User: A glutamate sits among leucines and isoleucines on the strands of a YwpF-like protein from Bacillaceae. How does this nanobody meet that surface?

Target: MKSFKIIALQLIKQQQTVEIPLTDGLVINMESEDGDWIIETYIDKSFKQEFQEKLDEKETFEIRVVITHPGNDPAPFTVQVHSIQDLDQHISVLLKGKLSKKRIEYLELMLGELIKEGYKGEALRTEFKNRMKTHQKSKQS

Starting nanobody: QLQLVESGGGLVQAGGSMRLSCAASRNDFLRLVGWHRQAPGKQRELVAKIISDITMYADSVKGRFTISRDNTKNTVYLQMNSLKVEDTAVYYCAALLKREDGYYWGQGTQVTVSS

Here is the predicted structure of the unmutated complex.
């Protein structure tokens, strides 16, 4: 089991990055068969309703965390809220999910290829969707 | 300073049950807590770990041991059922806090399972 301090927490909301002020945080590789990661965030209690809604709806969403040092690139995770605990002036929001950097890089490369092939506008969107379906059928390599 | 205190150990008959407790001497929040054990002449091994309500167990104890947390008391428990002689060991509580990546360790509590 390996755990690391997180320096920054960002939510991805509708194509926008939203910084969540982080009092403290921890990312943990549970080393389980499922390959799950745990992200614990210790944040102001004013955020409770937002994360409670995500918990109630079992929403899957993307976050980025800066691990260990402020100069490190943000690591992307696809997560769900697992639990929320009240701790006086703060909440502990526990997120469970998987590292998504490899998947995002693949999608960015695929989009770049479609642009080079001359796809534009709606044709670009349609072909991107088609190739995403093909990729989902094959194993990660 | 911060101290982790284990309690609940002792002598128990094989097939019996026992519950261990781990509590901090201060009001520090215990973020990641693990129970480890060390039998005589063997290396210390992880038994179970918990963060919030997410648990993980060594294969040798799955289905017999349950780790749990009481946030009201800031206490972590290890319920040990269907105990076997090979479960005889000193059991240690370890916790990761908000400071550094290292664990704080308790002094350990002896569990002895007699046949």
């Amino acid at each position: 089991m390996k755990s690391f301090k997180i320096i920054a927490l960002q939510l991805i909301k509708q194509q926008q990055t939203v910084e969540i002020p982080l009092t403290d945080g921890l990312v943990i590789n549970m080393e389980s068969e499922d390959g799950d990661w745990i992200i614990e965030t210790y944040i102001d209690k004013s955020f409770k309703q937002e994360f409670q809604e995500k918990l109630d709806e079992k929403e899957t969403f993307e976050i980025r965390v800066v691990i260990t040092h402020p100069g490190n690139d943000p690591a992307p995770f696809t997560v769900q809220v697992h639990s929320i605990q009240d701790l006086d002036q703060h909440i502990s929001v526990l997120l469970k999910g998987k590292l998504s950097k490899k998947r995002i890089e693949y999608l960015e490369l695929m989009l770049g290829e479609l642009i080079k092939e001359g796809y534009k506008g709606e044709a670009l969107r349609t072909e991107f969707k088609n190739r995403m379906k093909t990729h989902q059928k094959s194993k990660q390599s | 300073q911060l101290q982790l205190v284990e309690s609940g150990g002792g002598l128990v008959q094989a097939g019996g049950s026992m519950r261990l407790s781990c509590a901090a001497s201060r009001n520090d929040f215990l973020r990641l807590v693990g129970w480890h054990r060390q039998a005589p002449g063997k290396q210390r091994e992880l038994v179970a770990k918990i963060i919030s309500d997410i648990t993980m167990y060594a294969d040798s104890v799955k289905g017999r041991f349950t780790i749990s947390r009481d946030n009201t008391k800031n206490t972590v428990y290890l319920q040990m059922n269907s105990l076997k002689v090979e479960d005889t060991a000193v059991y240690y509580c370890a916790a990761l806090l908000k400071r550094e990546d290292g664990y704080y360790w308790g002094q350990g509590t002896q569990v002895t399972v007699s046949s």

Reply: That glutamate, target Glu40, forms a salt bridge with binder Arg31 in CDR1, as does target Asp24. In CDR2, binder Ile51, Ile54 and Met56 cover a hydrophobic patch of target Ile28, Met30, Ile38 and Leu94, while binder Asp53 hydrogen-bonds to target His82. In CDR3, binder Leu96 rests on target Leu26.

Numbering is sequential along each chain, with no antibody scheme. All structures and shifts in binding come from a model's assessment of each variant's interface, so they are computed rather than measured.

User: Take the best nanobody so far as the reference for each variant. What does p.Ser52Val do?

Reply: Predicted affinity is higher, and this becomes the reference. Serine in CDR2 only grazes target Ser83 and Leu94, whereas valine packs against Leu94, plausibly a better match for that nonpolar side chain. Elsewhere, binder Lys98 gains contact with target Tyr42 and Leu87, and binder Met56 replaces Leu32 against target Met1.

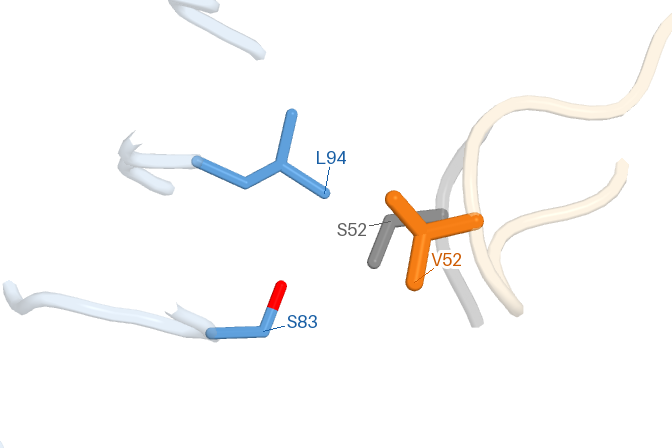
The p.Ser52Val change, old side chain gray and new orange, with target Ser83 and Leu94 in blue. Throughout, dashed lines are the polar contacts of just the one model drawn; only those that persist from model to model count as bonds in the text.

User: And p.Arg31Tyr + p.Asp101Glu?

Reply: Predicted affinity is far lower, and the model cannot place the binder reliably. Tyrosine lacks the charge behind Arg31's salt bridges, while glutamate lengthens the CDR3 side chain that pairs with target Lys5. Either could contribute.

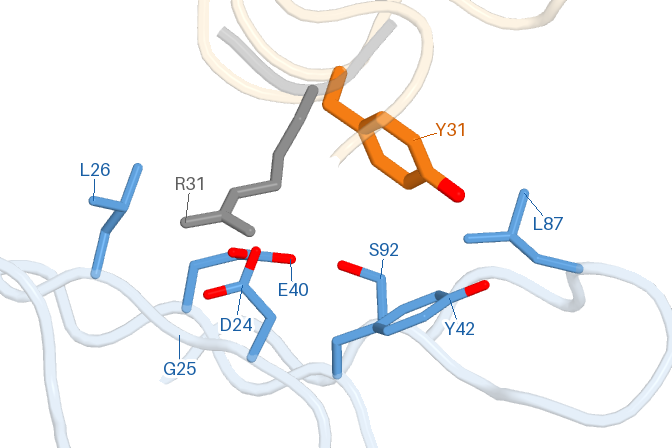
The p.Arg31Tyr change with target Asp24, Leu26, Glu40 and Tyr42.

User: What about p.Arg31Ile?

Reply: It is computed to be strongly unfavorable, with no dependable binding geometry. Isoleucine might imitate arginine's packing on target Leu26, but cannot pair with target Asp24 and Glu40, suggesting that charge and reach matter here.

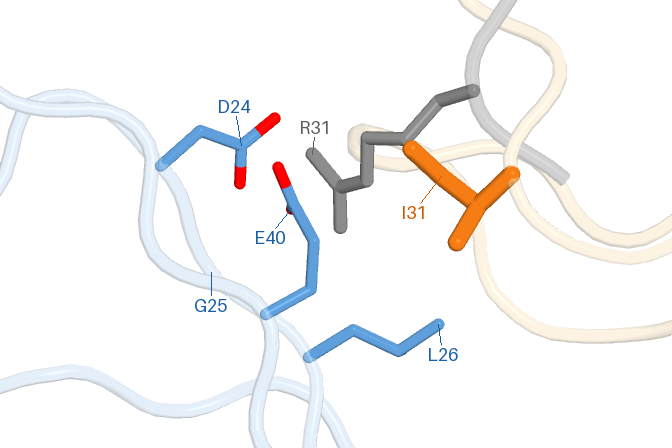
The p.Arg31Ile change with target Asp24, Leu26 and Glu40.

User: How does p.Asp53Asn + p.Leu96Ile fare?

Reply: Predicted affinity is much lower, and the complex becomes uncertain. Asparagine removes the charge from the group bonded to target His82, and isoleucine moves the branch point of the side chain on target Leu26. Both look conservative, and their effects cannot be separated.

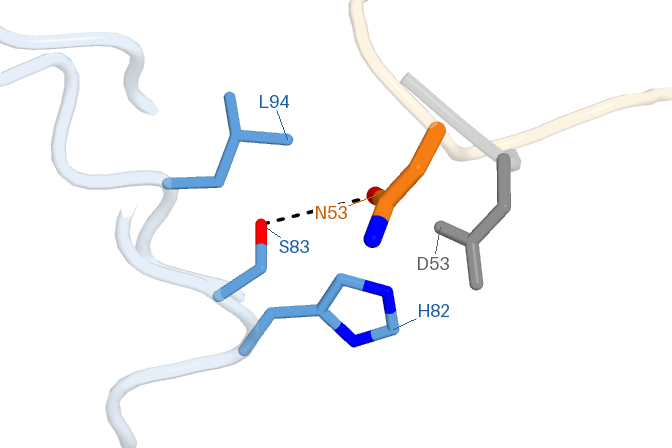
The p.Asp53Asn change with target His82, Ser83 and Leu94.

User: What happens with p.Ile54Asn + p.Met56Trp + p.Glu100Arg?

Reply: The set is computed to be highly unfavorable, leaving no trustworthy pose. Ile54, which lies against target Met30, Ile38, His82 and Leu94, turns polar. Met56, on target Met1, Ile28 and Met30, becomes bulky, and position 100 reverses charge near target Asp24. Disrupted hydrophobic packing is one plausible cause.

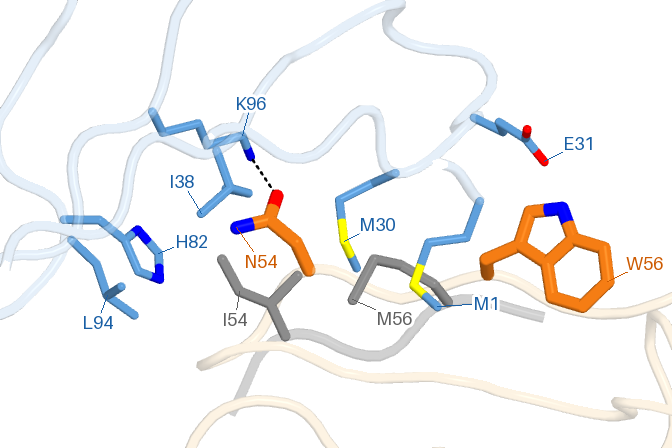
The p.Ile54Asn + p.Met56Trp changes with target Met1, Met30, Ile38, His82 and Leu94.

User: And p.Asp53Ile?

Reply: Predicted affinity is far lower, with no clear docking arrangement. Isoleucine's side chain cannot hydrogen-bond to target His82, so that polar link appears important despite the hydrophobic patch nearby.

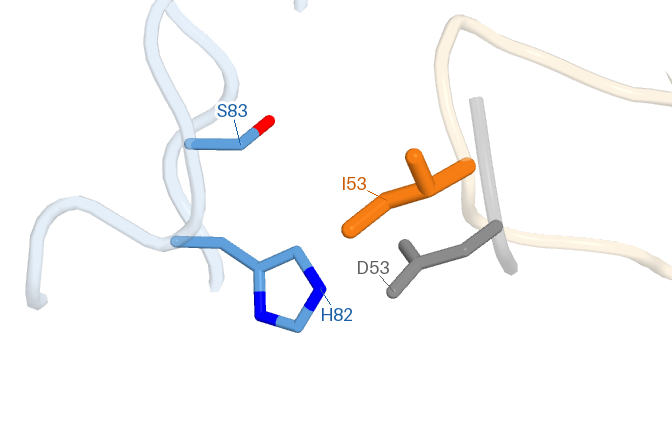
The p.Asp53Ile change with target His82 and Ser83.

User: What of p.Arg31His + p.Met56Tyr + p.Arg99Ile?

Reply: Together they are computed to be strongly unfavorable, and the binder's placement is unresolved. Histidine is shorter than arginine and mostly neutral, while tyrosine puts a rigid ring where methionine could flex. Arg99 in the reference lies against target Thr23 and Tyr42, its backbone bonded to target Asp24. No single change can be blamed.

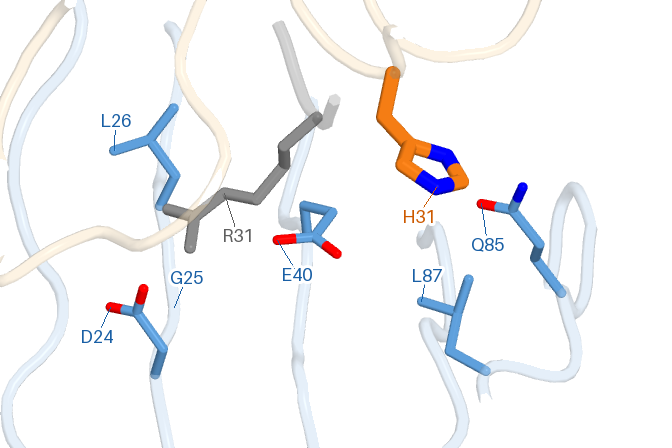
The p.Arg31His change, laid onto the reference pose, with target Asp24, Leu26 and Glu40.

User: What does p.Phe29His do?

Reply: Predicted affinity is about the same, so the reference stays. Neither ring at this CDR1 position holds a steady target contact. Binder Arg31, Lys98 and Arg99 lose packing on target Leu26, Leu87 and Thr23, respectively, at no evident cost.

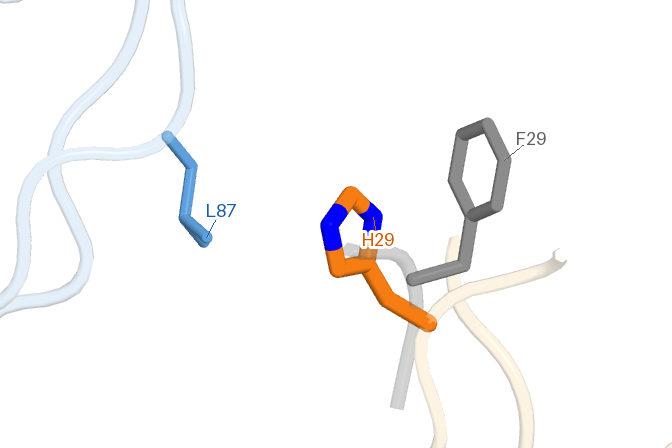
The p.Phe29His change with target Leu87.

User: And p.Arg31Tyr by itself?

Reply: Predicted affinity is much lower, and no reliable complex emerges. This change is therefore damaging even without p.Asp101Glu. A ring and hydroxyl apparently cannot replace a positive charge beside target Asp24 and Glu40.

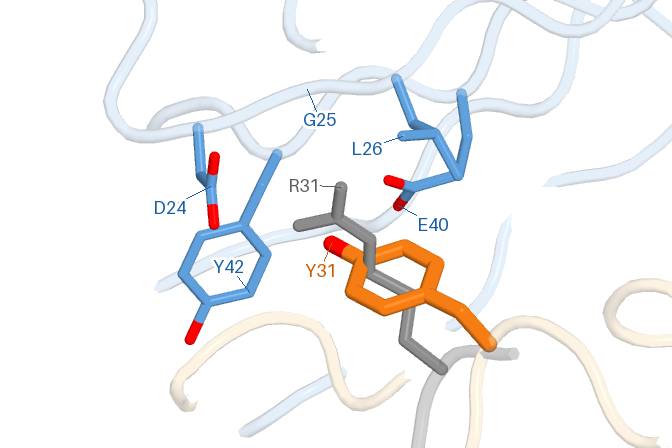
The p.Arg31Tyr change with target Asp24, Gly25, Leu26, Glu40 and Tyr42.

User: How about p.Arg31Glu + p.Ile51Leu + p.Tyr57Phe?

Reply: This variant is computed to be highly unfavorable, without a settled pose. Glutamate would bring negative charge to two target acids, making repulsion a likely factor. However, leucine also reshapes the side chain on target Ile28, Glu40 and Leu94, and Tyr57, which skims target Met1, loses its hydroxyl.

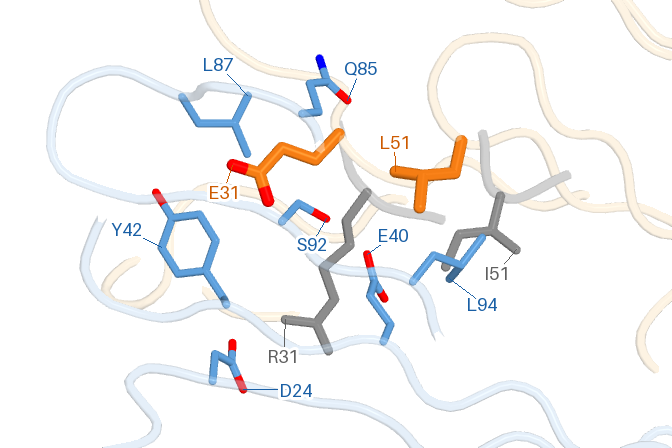
The p.Arg31Glu + p.Ile51Leu changes with target Asp24, Glu40, Tyr42 and Leu94.

User: What about p.Phe29His + p.Val52Gly + p.Arg99Pro?

Reply: Predicted affinity is higher, and all three changes enter the reference. Proline gives up the backbone hydrogen bond to target Asp24 but packs against it, along with target Thr23 and Tyr42. Gly52 only brushes target Leu94, so valine's packing is evidently dispensable here, and His29 has no stable contact.

Binder Arg31 shifts its packing from target Leu26 to Asp24 and Tyr42, and binder Lys49 bonds to target Ser3, while binder Ile54 and Lys98 each lose some packing. The gain belongs to the combination.

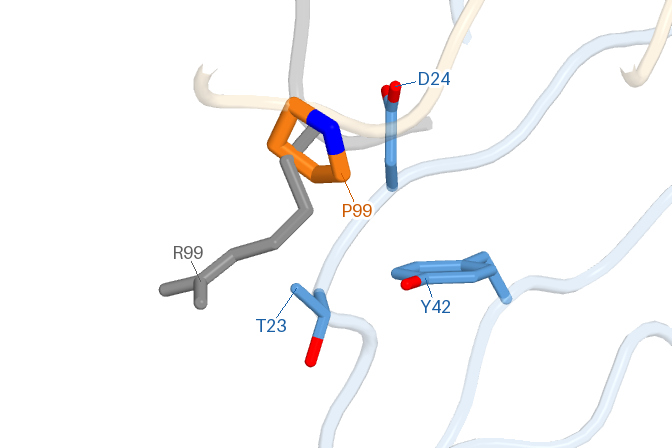
The p.Arg99Pro change, the old binder laid onto the new pose, with target Thr23, Asp24 and Tyr42.

User: And p.Pro99Gly?

Reply: It is computed to be unfavorable. Glycine recovers the backbone bond to target Asp24 but loses proline's packing. The pose shifts, and the new contacts of binder Arg31 and Lys49 disappear. A side chain covering target Thr23 and Tyr42 seems more useful than that bond alone.

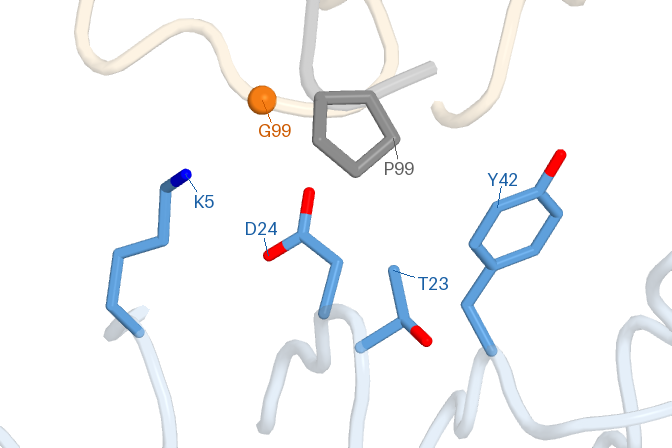
The p.Pro99Gly change with target Lys5, Thr23, Asp24 and Tyr42.

User: How does p.Met56Tyr + p.Tyr103Gln compare?

Reply: Predicted affinity is lower. Tyr56 keeps contact with target Met1 but loses target Ile28 and Met30. The binder moves, separating its Leu46 from target Met1 and its Lys49 from target Ser3. Position 103 has no steady contact either way, which points toward position 56 without isolating it.

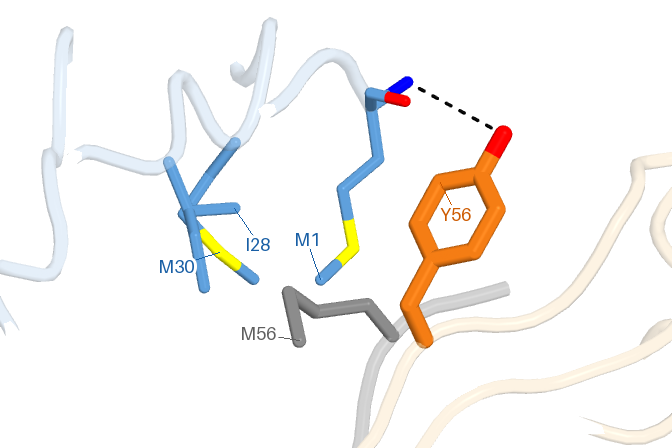
The p.Met56Tyr change with target Met1, Ile28 and Met30.

User: What does p.Ile54Asp do?

Reply: Predicted affinity is far lower, and the model finds no convincing placement. Isoleucine lies against target Ile38 and His82. Aspartate offers less nonpolar surface, and its charge is probably costly to bury there.

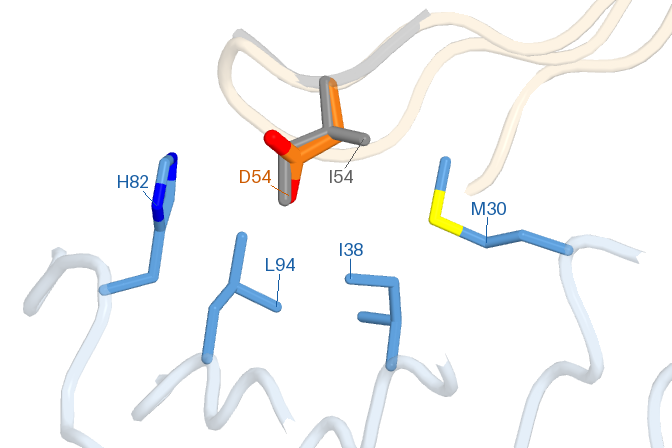
The p.Ile54Asp change, laid onto the reference pose, with target Met30, Ile38, His82 and Leu94.

User: And p.Asp53Glu + p.Leu96Thr + p.Tyr103Phe?

Reply: The trio is computed to be unfavorable. The longer Glu53 keeps its charge but loses the hydrogen bond to target His82, and the smaller Thr96 scarcely reaches target Leu26. Phe103 grazes target Ser3, and binder Leu32 gains target Ile28. Either lost contact could account for the decline.

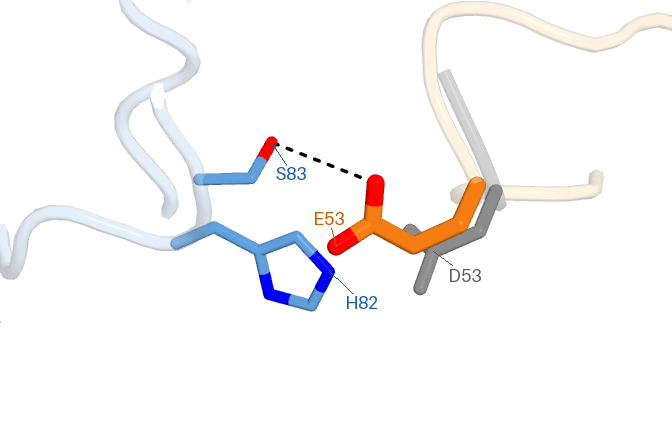
The p.Asp53Glu change with target His82 and Ser83.

User: What happens with p.Asp28Asn + p.Leu32Trp + p.Met56Phe?

Reply: Predicted affinity is lower. Locally, little looks amiss: Trp32 stays on target Leu26 and adds a hydrogen bond to target Glu40, Phe56 keeps methionine's partners, and Asn28 skims target Asp86 and Leu87. But binder Leu46, Lys49 and Ile51 lose target Met1, Ser3 and Glu40, respectively. The larger rings may disturb the surrounding fit.

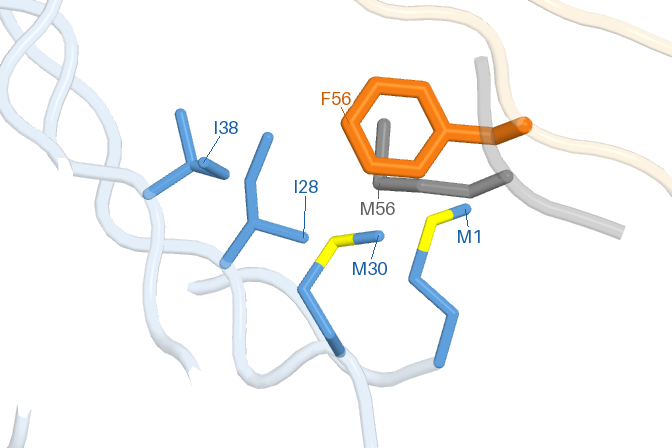
The p.Met56Phe change with target Met1, Ile28, Met30 and Ile38.

User: What about p.Asp28Ser?

Reply: It is computed to be favorable and joins the reference. Neither side chain at this CDR1 position touches the target steadily, and binder Lys49 loses its bond to target Ser3. The contacts do not explain this gain.

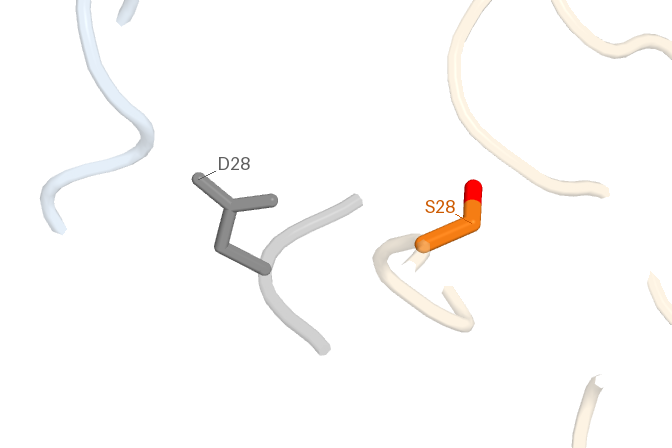
The p.Asp28Ser change, the old binder laid onto the new pose, with no target residue close enough to draw.

User: And p.Lys98Tyr + p.Pro99Arg?

Reply: Predicted affinity is higher, and both changes are kept. Lys98 only brushes target Tyr42 and Asp88, whereas tyrosine hydrogen-bonds to target Glu40 and Ser92 and packs against target Glu40, Tyr42 and Leu87. A hydroxyl-tipped ring plausibly suits this mixed polar and nonpolar surface.

Arg99 lies on target Thr23 and Tyr42 and restores the backbone bond to target Asp24. Binder Arg31 and Leu32 gain packing too, while binder Ile54 loses target Met30. Neither change can take sole credit.

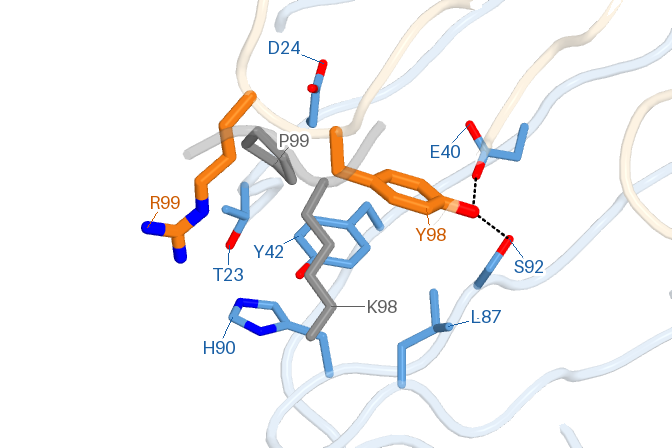
The p.Lys98Tyr + p.Pro99Arg changes with target Thr23, Asp24, Glu40, Tyr42, Leu87 and Ser92.

User: Which design is best overall?

Reply: The one carrying p.Asp28Ser + p.Phe29His + p.Ser52Gly + p.Lys98Tyr relative to the start. Its predicted affinity is far higher than the starting nanobody's, and its interface is modelled with confidence.

Final nanobody: QLQLVESGGGLVQAGGSMRLSCAASRNSHLRLVGWHRQAPGKQRELVAKIIGDITMYADSVKGRFTISRDNTKNTVYLQMNSLKVEDTAVYYCAALLYREDGYYWGQGTQVTVSS

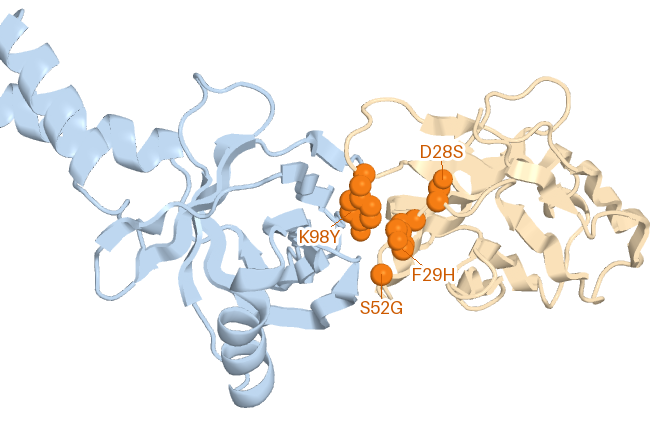
The whole final complex, target pale blue and binder pale orange, with side chains that differ from the start as orange spheres.

User: What does this target want from a binder?

Reply: The predictions most clearly favor arginine at binder position 31 for target Asp24 and Glu40, aspartate at 53 for target His82, and a nonpolar isoleucine at 54 for target Ile38 and its neighbors. At binder position 99, they favor a side chain that covers target Tyr42, as arginine and proline do.

With less certainty, because the changes come in groups, they favor binder Tyr98 reaching target Glu40 and Ser92, and binder Ile51, Met56 and Leu96 covering the hydrophobic surface.

They argue against removing the positive charge at binder position 31, losing the hydrogen bond at 53, or placing an acid at 54 or glycine at 99. Aromatic rings at 56 also warrant caution, since every combination containing one has lower predicted affinity.